# Side-chain replacements in a minibinder against a UspA-like protein

The target was the universal stress protein UspA-like protein from Slackia heliotrinireducens.

Target sequence: MKYKNLLVPFDGSEHAVNALEAAIDLADGVEGVTVHVLRVAEAAGAESGLSDYDGFEVYLNRRVNAAKEAMLAELAQANISTDGLVVAVEPSYSPTEGIICYAEDHNVDLIVMGRRGVGALRGMLGSVSYGILHNVDIPVMTVK

Starting binder: GYEGFTKEELRRIQATLEEAMAAGFKRMVALNEAYEREGKDPRILAQINAVLRMLLAIHRNLQKVRRLL

A model of the two together, with the target as the first chain:
């Protein structure tokens, strides 16, 4: 396999679990391949208390830690071992933006993602999947 | 990325990002006060969200620069 840094956005949906399992299978037995499983921790704009960088950093750390705890619980519930995975949380204004920024920062060369996220209607491409397909220059593999 | 910059260049970038962060928080405080005063006007909320998006971008870049220093 020519890809070395796979990114799996993970929102806890069955489609995200399927995408992660597919990425793990692609990397299985292949040296030099890293699989990143990424949760985006959305920041809310209307929350008061953002008056300086120290408070902002505390706010972001709280959201990142909560998102990581939720993701680890979801992975455990899906019986997915995190051994050999890079488990990451990216704080961001939106999931699409967080995924793009993470992919750039970590030299991601393949995104493996669910066709739909939590709450998306059957037969429709999720808004995050749509945004990724229109805004990235690297291959994207969608998994049902 | 920032990998091609000298440490002196990185320190100047860090200072610029810190100034932008401080300016963003000054604006955020003013917008939050206006938001409460104007009955939570959704047009003010849009400006708050735009500033938040900018602050998140500055934060991400500050973390990259600081890792190299």
């Amino acid at each position: 396999m020519k890809y070395k840094n796979l990114l799996v956005p993970f929102d806890g949906s069955e489609h995200a679990v399927n995408a992660l399992e597919a990425a793990i299978d692609l990397a299985d037995g292949v040296e030099g391949v890293t699989v990143h499983v990424l949760r985006v921790a959305e920041a809310a704009g209307a929350e008061s208390g953002l008056s300086d960088y120290d408070g902002f950093e505390v706010y972001l750390n709280r959201r990142v830690n909560a998102a990581k705890e939720a993701m680890l619980a979801e992975l455990a519930q899906a019986n997915i071992s995190t051994d050999g995975l890079v488990v990451a949380v990216e704080p961001s204004y939106s999931p699409t933006e967080g995924i793009i920024c993470y992919a750039e920062d970590h030299n991601v060369d393949l995104i493996v993602m669910g066709r739909r996220g939590v709450g998306a209607l059957r037969g429709m491409l999720g808004s995050v999947s749509y945004g990724i397909l229109h805004n990235v220059d690297i291959p994207v593999m969608t998994v049902k | 990325g920032y990998e091609g910059f000298t440490k002196e260049e990185l320190r100047r970038i860090q200072a610029t990002l810190e100034e932008a962060m401080a300016a963003g928080f000054k604006r955020m405080v003013a917008l939050n006060e206006a938001y409460e005063r104007e009955g939570k006007d959704p047009r003010i909320l849009a400006q708050i969200n735009a500033v938040l998006r900018m602050l998140l971008a500055i934060h991400r870049n500050l973390q990259k620069v600081r890792r190299l220093l």

All structures were computer-generated, and all binding effects were predicted from them rather than measured.

## L56G

The L56G mutant was predicted to bind far less tightly than the starting design, the initial running best. On the binder's second helix, L56 had packed against target A43, F56, L60, S92 and Y93. With glycine, no reliable pose emerged. Removing the side chain probably emptied this largely hydrophobic site and may also have weakened the helix.

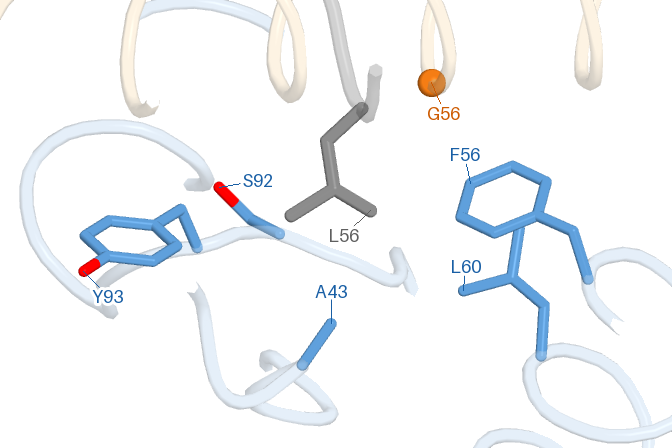
L56G beside target A43, F56, L60, S92 and Y93, with old side chains gray, new ones orange and target residues blue in the close-ups. Throughout, dashed lines are the polar contacts of just the one model drawn; the text counts only contacts that most of the models share.

## K64R

With K64R, the binder's modelled grip was about the same. Arginine preserved this second-helix position's positive charge and its salt bridge to target D105. Binder R60 switched from target D105 to E90, and binder L52 lost touch with target F56. The replacement was not kept.

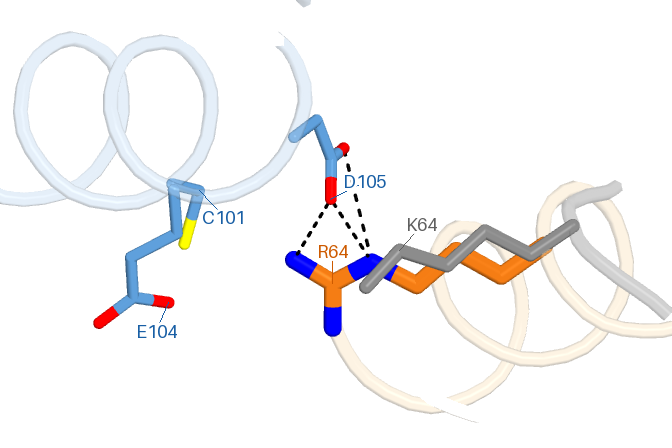
K64R with target C101, E104 and D105.

## R53Y, R60L and K64N

Predicted affinity after R53Y, R60L and K64N fell sharply, and the mutant had no dependable pose. Along the second helix, R53 had formed a salt bridge with target E97, and R60 and K64 with target D105. Stripping positive charge from opposite this acidic surface was a plausible cause, though no single replacement could be blamed.

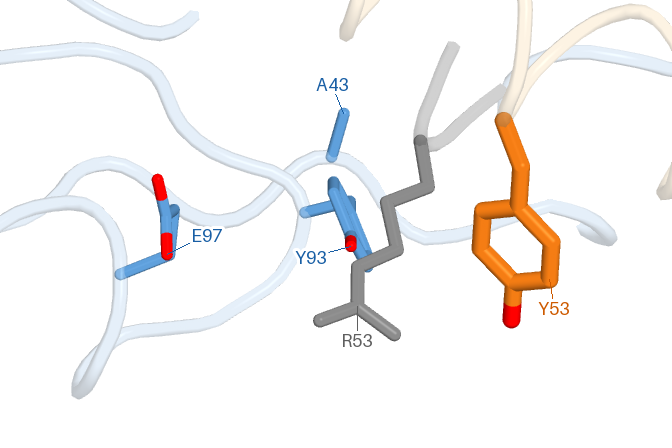
R53Y with target A43, Y93 and E97.

## M21Q, N32V and H59P

The M21Q, N32V and H59P mutant was predicted to be less able to bind. On the first helix, Q21 still touched target Y53, and V32 gained packing on target E47 and Y93. On the second, P59 lost histidine's hydrogen bond to target Y53 and its packing on L60. The pose shifted, taking binder L52 off target A43 and A44. Proline may have distorted the helix, but it was not tested alone.

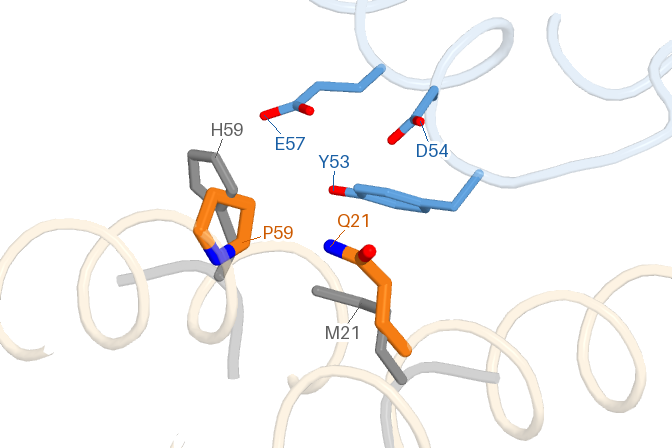
H59P and M21Q with target Y53, D54 and E57, the old binder laid onto the new pose.

## L52A

Were the binder to take on L52A, the expected result would be a loss of binding. On the second helix, L52 had packed against target A43, A44 and F56, whereas alanine touched only G45. Binder N49 also left target Y93, and binder R53 lost its salt bridge to target E97. A methyl group seemed too small for this nonpolar space.

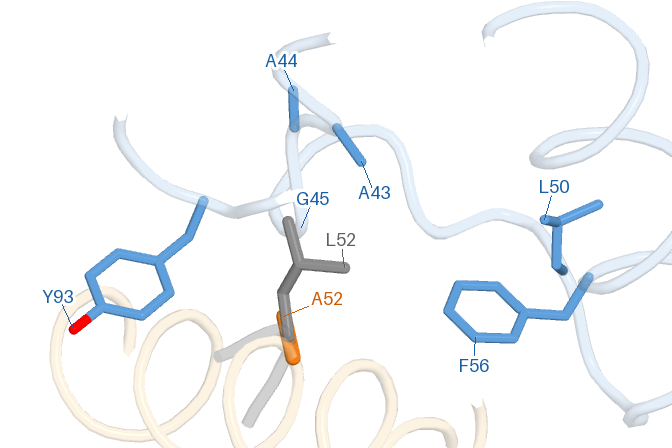
L52A with target A43, A44, G45, L50, F56 and Y93.

## Q14E

The Q14E change was computed to be roughly neutral for binding. Neither residue at this first-helix position contacted the target consistently, which probably explained why the added charge mattered little. Binder L52 lost its contact with target F56 at no evident cost. Q14 was retained.

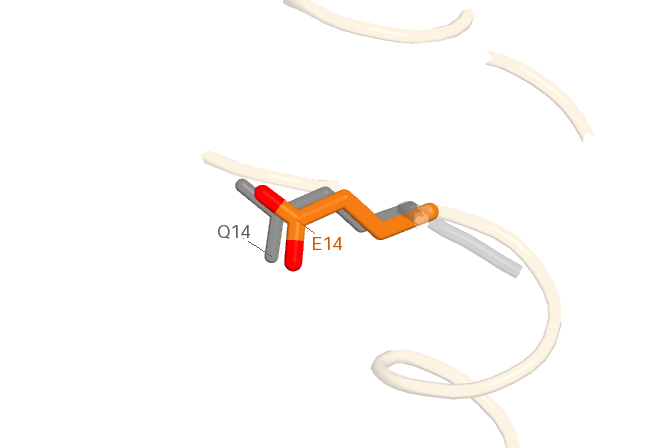
Q14E, with no target residue close enough to be drawn.

## L45F, L55V and L56D

The L45F, L55V and L56D mutant was predicted to bind far less tightly than the running best, and it could not be placed reliably. All were on the second helix, where L45 had only grazed target A46 and L55 had packed on target F56. Aspartate at 56 was the leading suspect, since burying a charge in a hydrophobic site is costly, but the other replacements may have contributed.

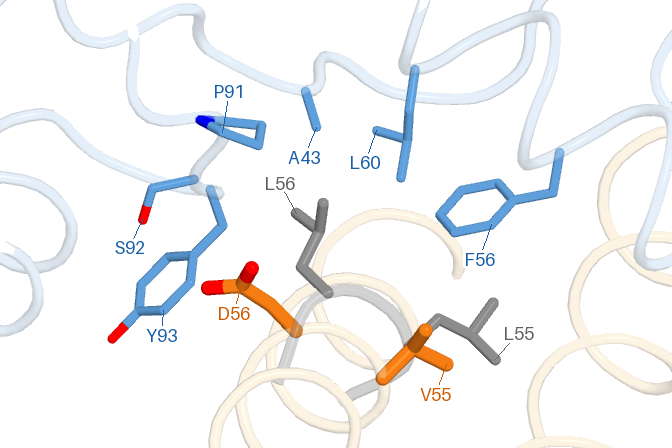
L56D and L55V with target A43, F56, L60, P91, S92 and Y93.

## M28L, L55P and K64S

With M28L, L55P and K64S, the modelled grip was far worse, and no convincing pose was found. First-helix M28 had merely brushed target L50, while L55 had packed on target F56 and K64 had paired with target D105. Proline, which cannot donate a backbone hydrogen bond, may have disrupted the second helix, although the effects could not be separated.

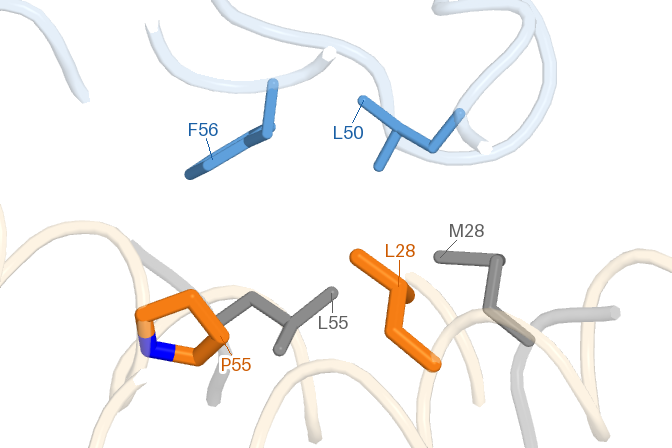
L55P and M28L with target L50 and F56.

## Q63R

Predicted affinity after Q63R improved, and this mutant became the running best. Neither residue at this second-helix position held a steady target contact, though binder H59 moved its hydrogen bond from target Y53 to E57. The contacts did not clearly explain the gain; longer-range attraction to nearby target carboxylates was one possibility.

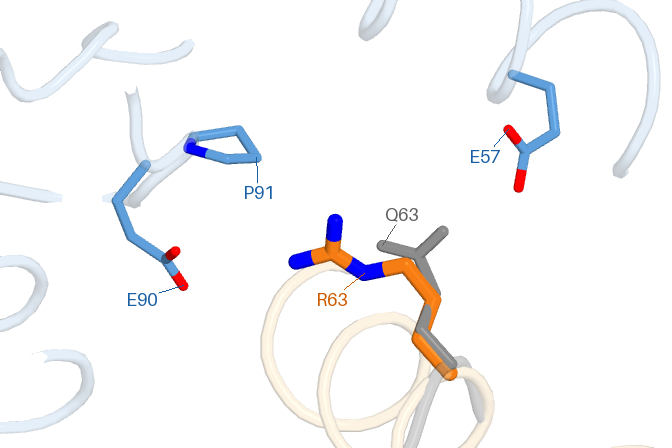
Q63R with target E57, E90 and P91.

## R60K

R60K was predicted to leave the binder less able to bind, so arginine stayed. In the running best, R60 had formed salt bridges with target E104 and D105, packed on C101 and hydrogen-bonded to its backbone. Lysine paired with target E90 and D105 but lost C101. Elsewhere, binder H59 returned to target Y53, and binder L56 left target A43. Arginine's broader hydrogen-bonding group may have mattered in this particular arrangement.

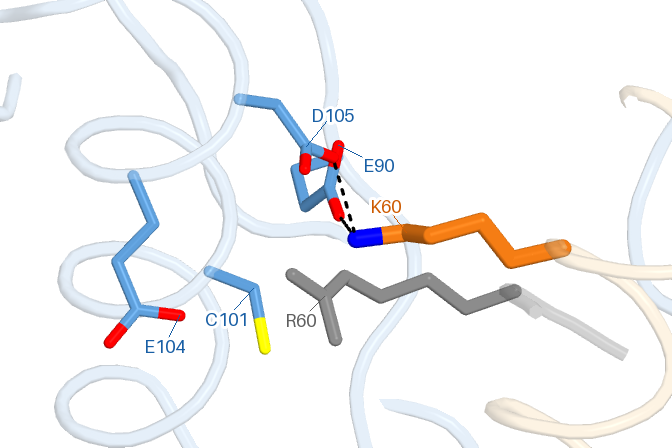
R60K with target E90, C101, E104 and D105.

## L45M

Were the binder to take on L45M, no appreciable change in binding would be expected. Methionine packed on target A46, which leucine had only grazed. That small contact at the edge of the interface apparently added little, and L45 was retained.

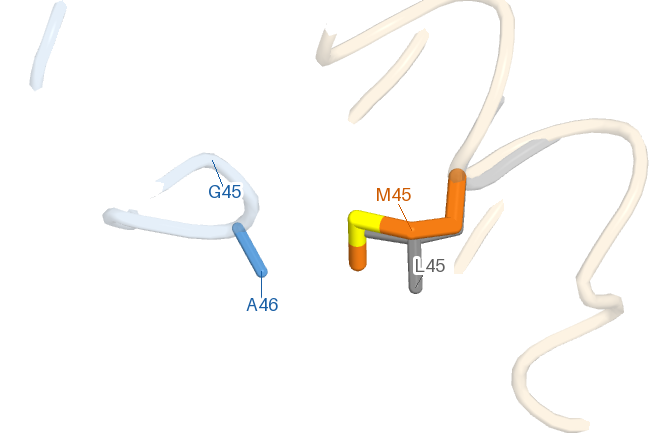
L45M with target G45 and A46.

## M21E

The M21E change helped predicted binding and was carried forward with Q63R. On the first helix, M21 had packed against target Y53 and F56. Glutamate kept only F56 and sat near the like-charged target E57, so its own contacts did not explain the gain.

Adjustments elsewhere may have. Binder F25 reached target G55, binder N32 hydrogen-bonded to the backbone of target G45, and binder L56 reached target P91. These came with losses, including binder R53's salt bridge to target E97.

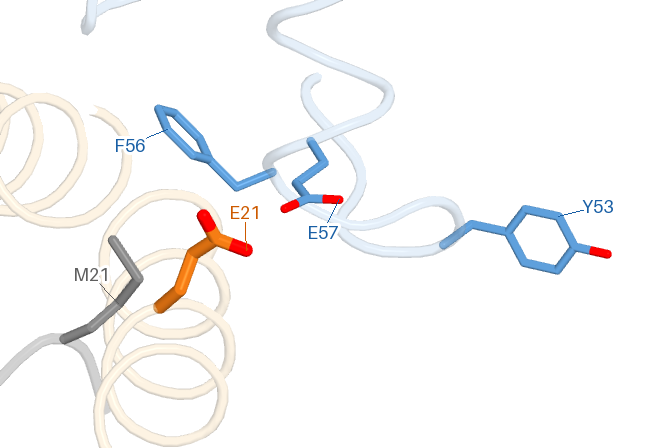
M21E with target Y53, F56 and E57.

## V29M

The V29M mutant was predicted to bind about as tightly as the running best. Both side chains packed from the first helix onto target L50 and S51. Methionine's extra length found no new partner, and valine stayed.

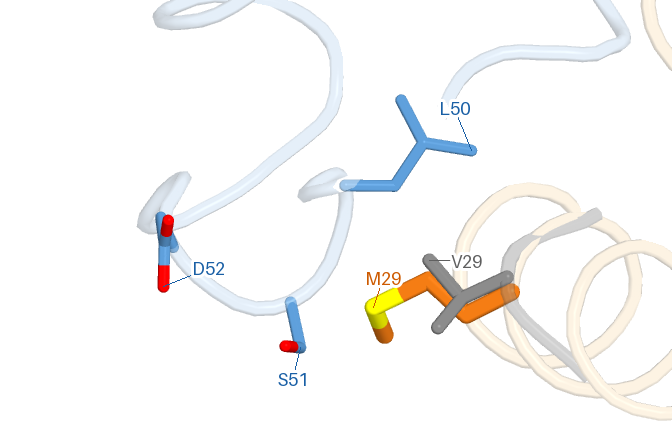
V29M with target L50, S51 and D52.

## M28W, L56F and H59Y

With M28W, L56F and H59Y, the binder's modelled grip was better, and all were carried forward. W28 kept methionine's contacts with target L50 and Y59 and added target F56. Binder F56 kept leucine's contacts and regained target A43. Binder Y59 packed on target L60, as histidine had, and also on P91.

Elsewhere, binder R60 gained a salt bridge to target E97, while binder L52 traded target A44 for Y93. The larger aromatic side chains plausibly filled the hydrophobic surface more fully, but none could be credited individually.

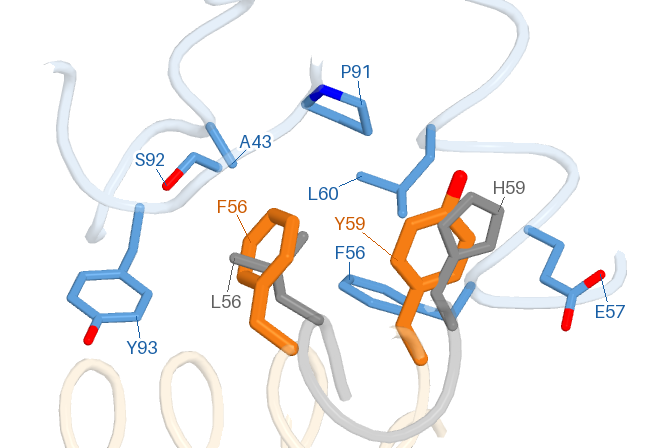
L56F and H59Y with target A43, F56, E57, L60, P91, S92 and Y93.

## R60K on the aromatic background

Predicted affinity after R60K was essentially unchanged this time, and the replacement was not kept. R60 now paired with target E90 and E97, hydrogen-bonded to the P91 backbone and packed on C101. Lysine retained only E97 and C101. Keeping C101, unlike before, may have helped, or the aromatic packing may have made arginine's extra bonds less important.

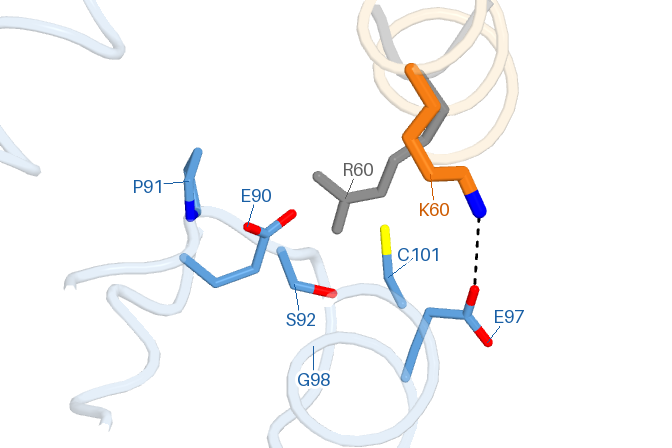
R60K with target E90, P91, S92, E97, G98 and C101.

## N32T, L52E and R53L

The N32T, L52E and R53L mutant was predicted to be less able to bind. T32 packed on target A46 and L50 but lost asparagine's hydrogen bond to the target E47 backbone. E52 gave up target A43 and F56, touching G45 and Y93, while L53 packed on target Y93 as arginine had. Losing nonpolar packing at 52 echoed L52A and was a plausible cause, though it was not isolated here.

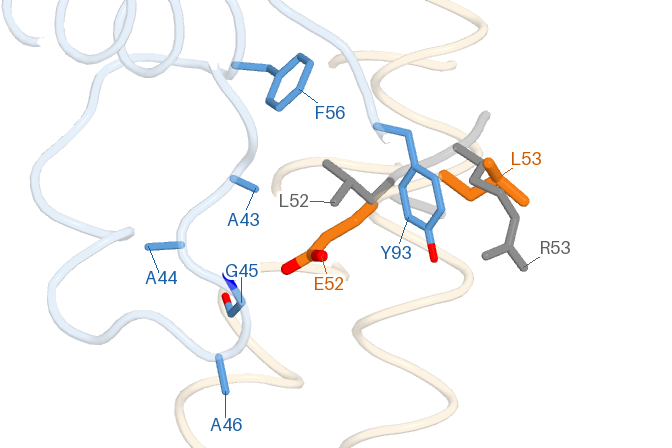
L52E and R53L with target A43, A44, G45, A46, F56 and Y93.

## G1S, W28F and F56I

Were the binder to take on G1S, W28F and F56I, a loss of binding would be expected. Position 1, in a loop, had no lasting target contact either way. F28 still packed on target L50 and Y59 but no longer reached target F56, and I56 lost target A43, L60 and P91. The smaller side chains probably left the surface underfilled, with each one's share unknown.

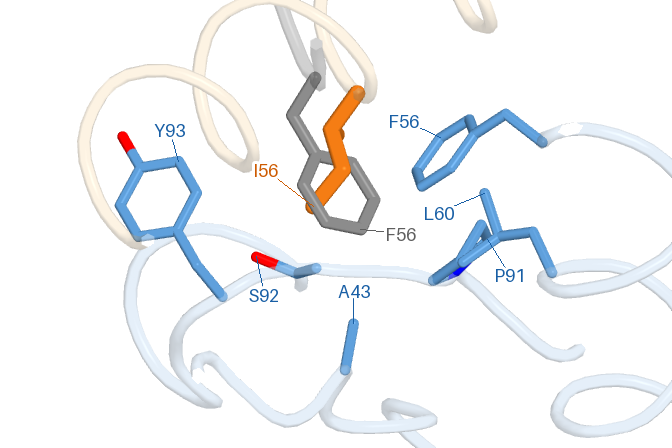
F56I with target A43, F56, L60, P91, S92 and Y93.

## L55W

The L55W change badly hurt predicted binding. Tryptophan kept leucine's contact with target F56 and added target L60, but neighboring binder F56 lost its packing on target F56. The bulky ring may have crowded its neighbor, although the contacts did not fully account for so large a drop.

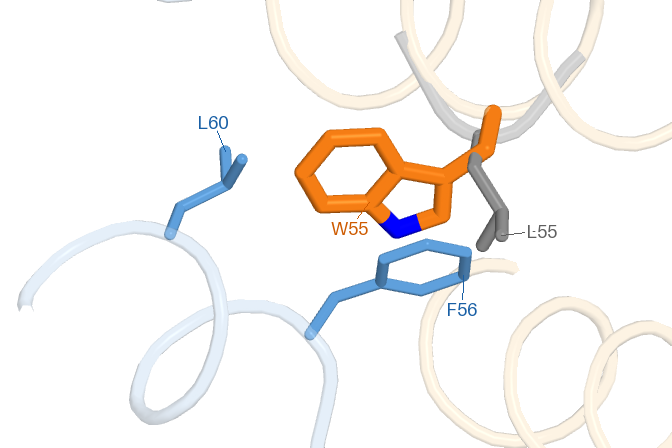
L55W with target F56 and L60.

## The final design

The best design carried M21E, M28W, L56F, H59Y and Q63R. It was predicted to bind far better than the starting binder, and its interface was modelled with confidence.

Final binder: GYEGFTKEELRRIQATLEEAEAAGFKRWVALNEAYEREGKDPRILAQINAVLRMLFAIYRNLRKVRRLL

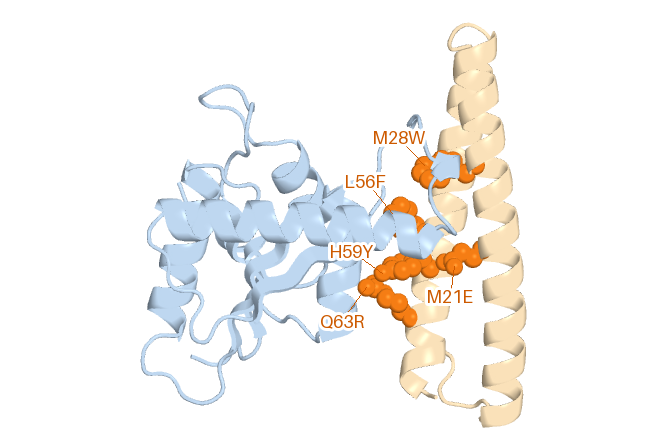
The whole final complex, with the target pale blue, the binder pale orange and side chains that differ from the start as orange spheres.

## What this target wants from a binder

The predictions favored close hydrophobic packing around target F56 and the neighboring A43, L50, L60, P91 and Y93. Binder position 56 was central, best served by a large nonpolar side chain such as phenylalanine, in combination with W28 and Y59. Leucine suited binder positions 52 and 55, and binder F25, never varied, covered target Y53, G55 and F56.

They also favored positive charge facing the target's acidic residues. In the final model, binder R60 paired with target E90 and E97, R63 with E90 and D105, R66 with E57, and R67 with D105. Arginine was the safer choice at 60, where lysine's effect depended on the background. At the margins, binder N32 hydrogen-bonded to the target E47 backbone, and glutamate was preferred to methionine at 21 for unclear reasons. The replacements tried at binder positions 14, 29 and 45 alone made little difference.

The predictions argued against shrinking binder positions 52 or 56 and against tryptophan at 55. On the weaker evidence of combined replacements, they also disfavored acidic side chains at 52 or 56, proline within the second helix, and removing several of that helix's positive charges at once.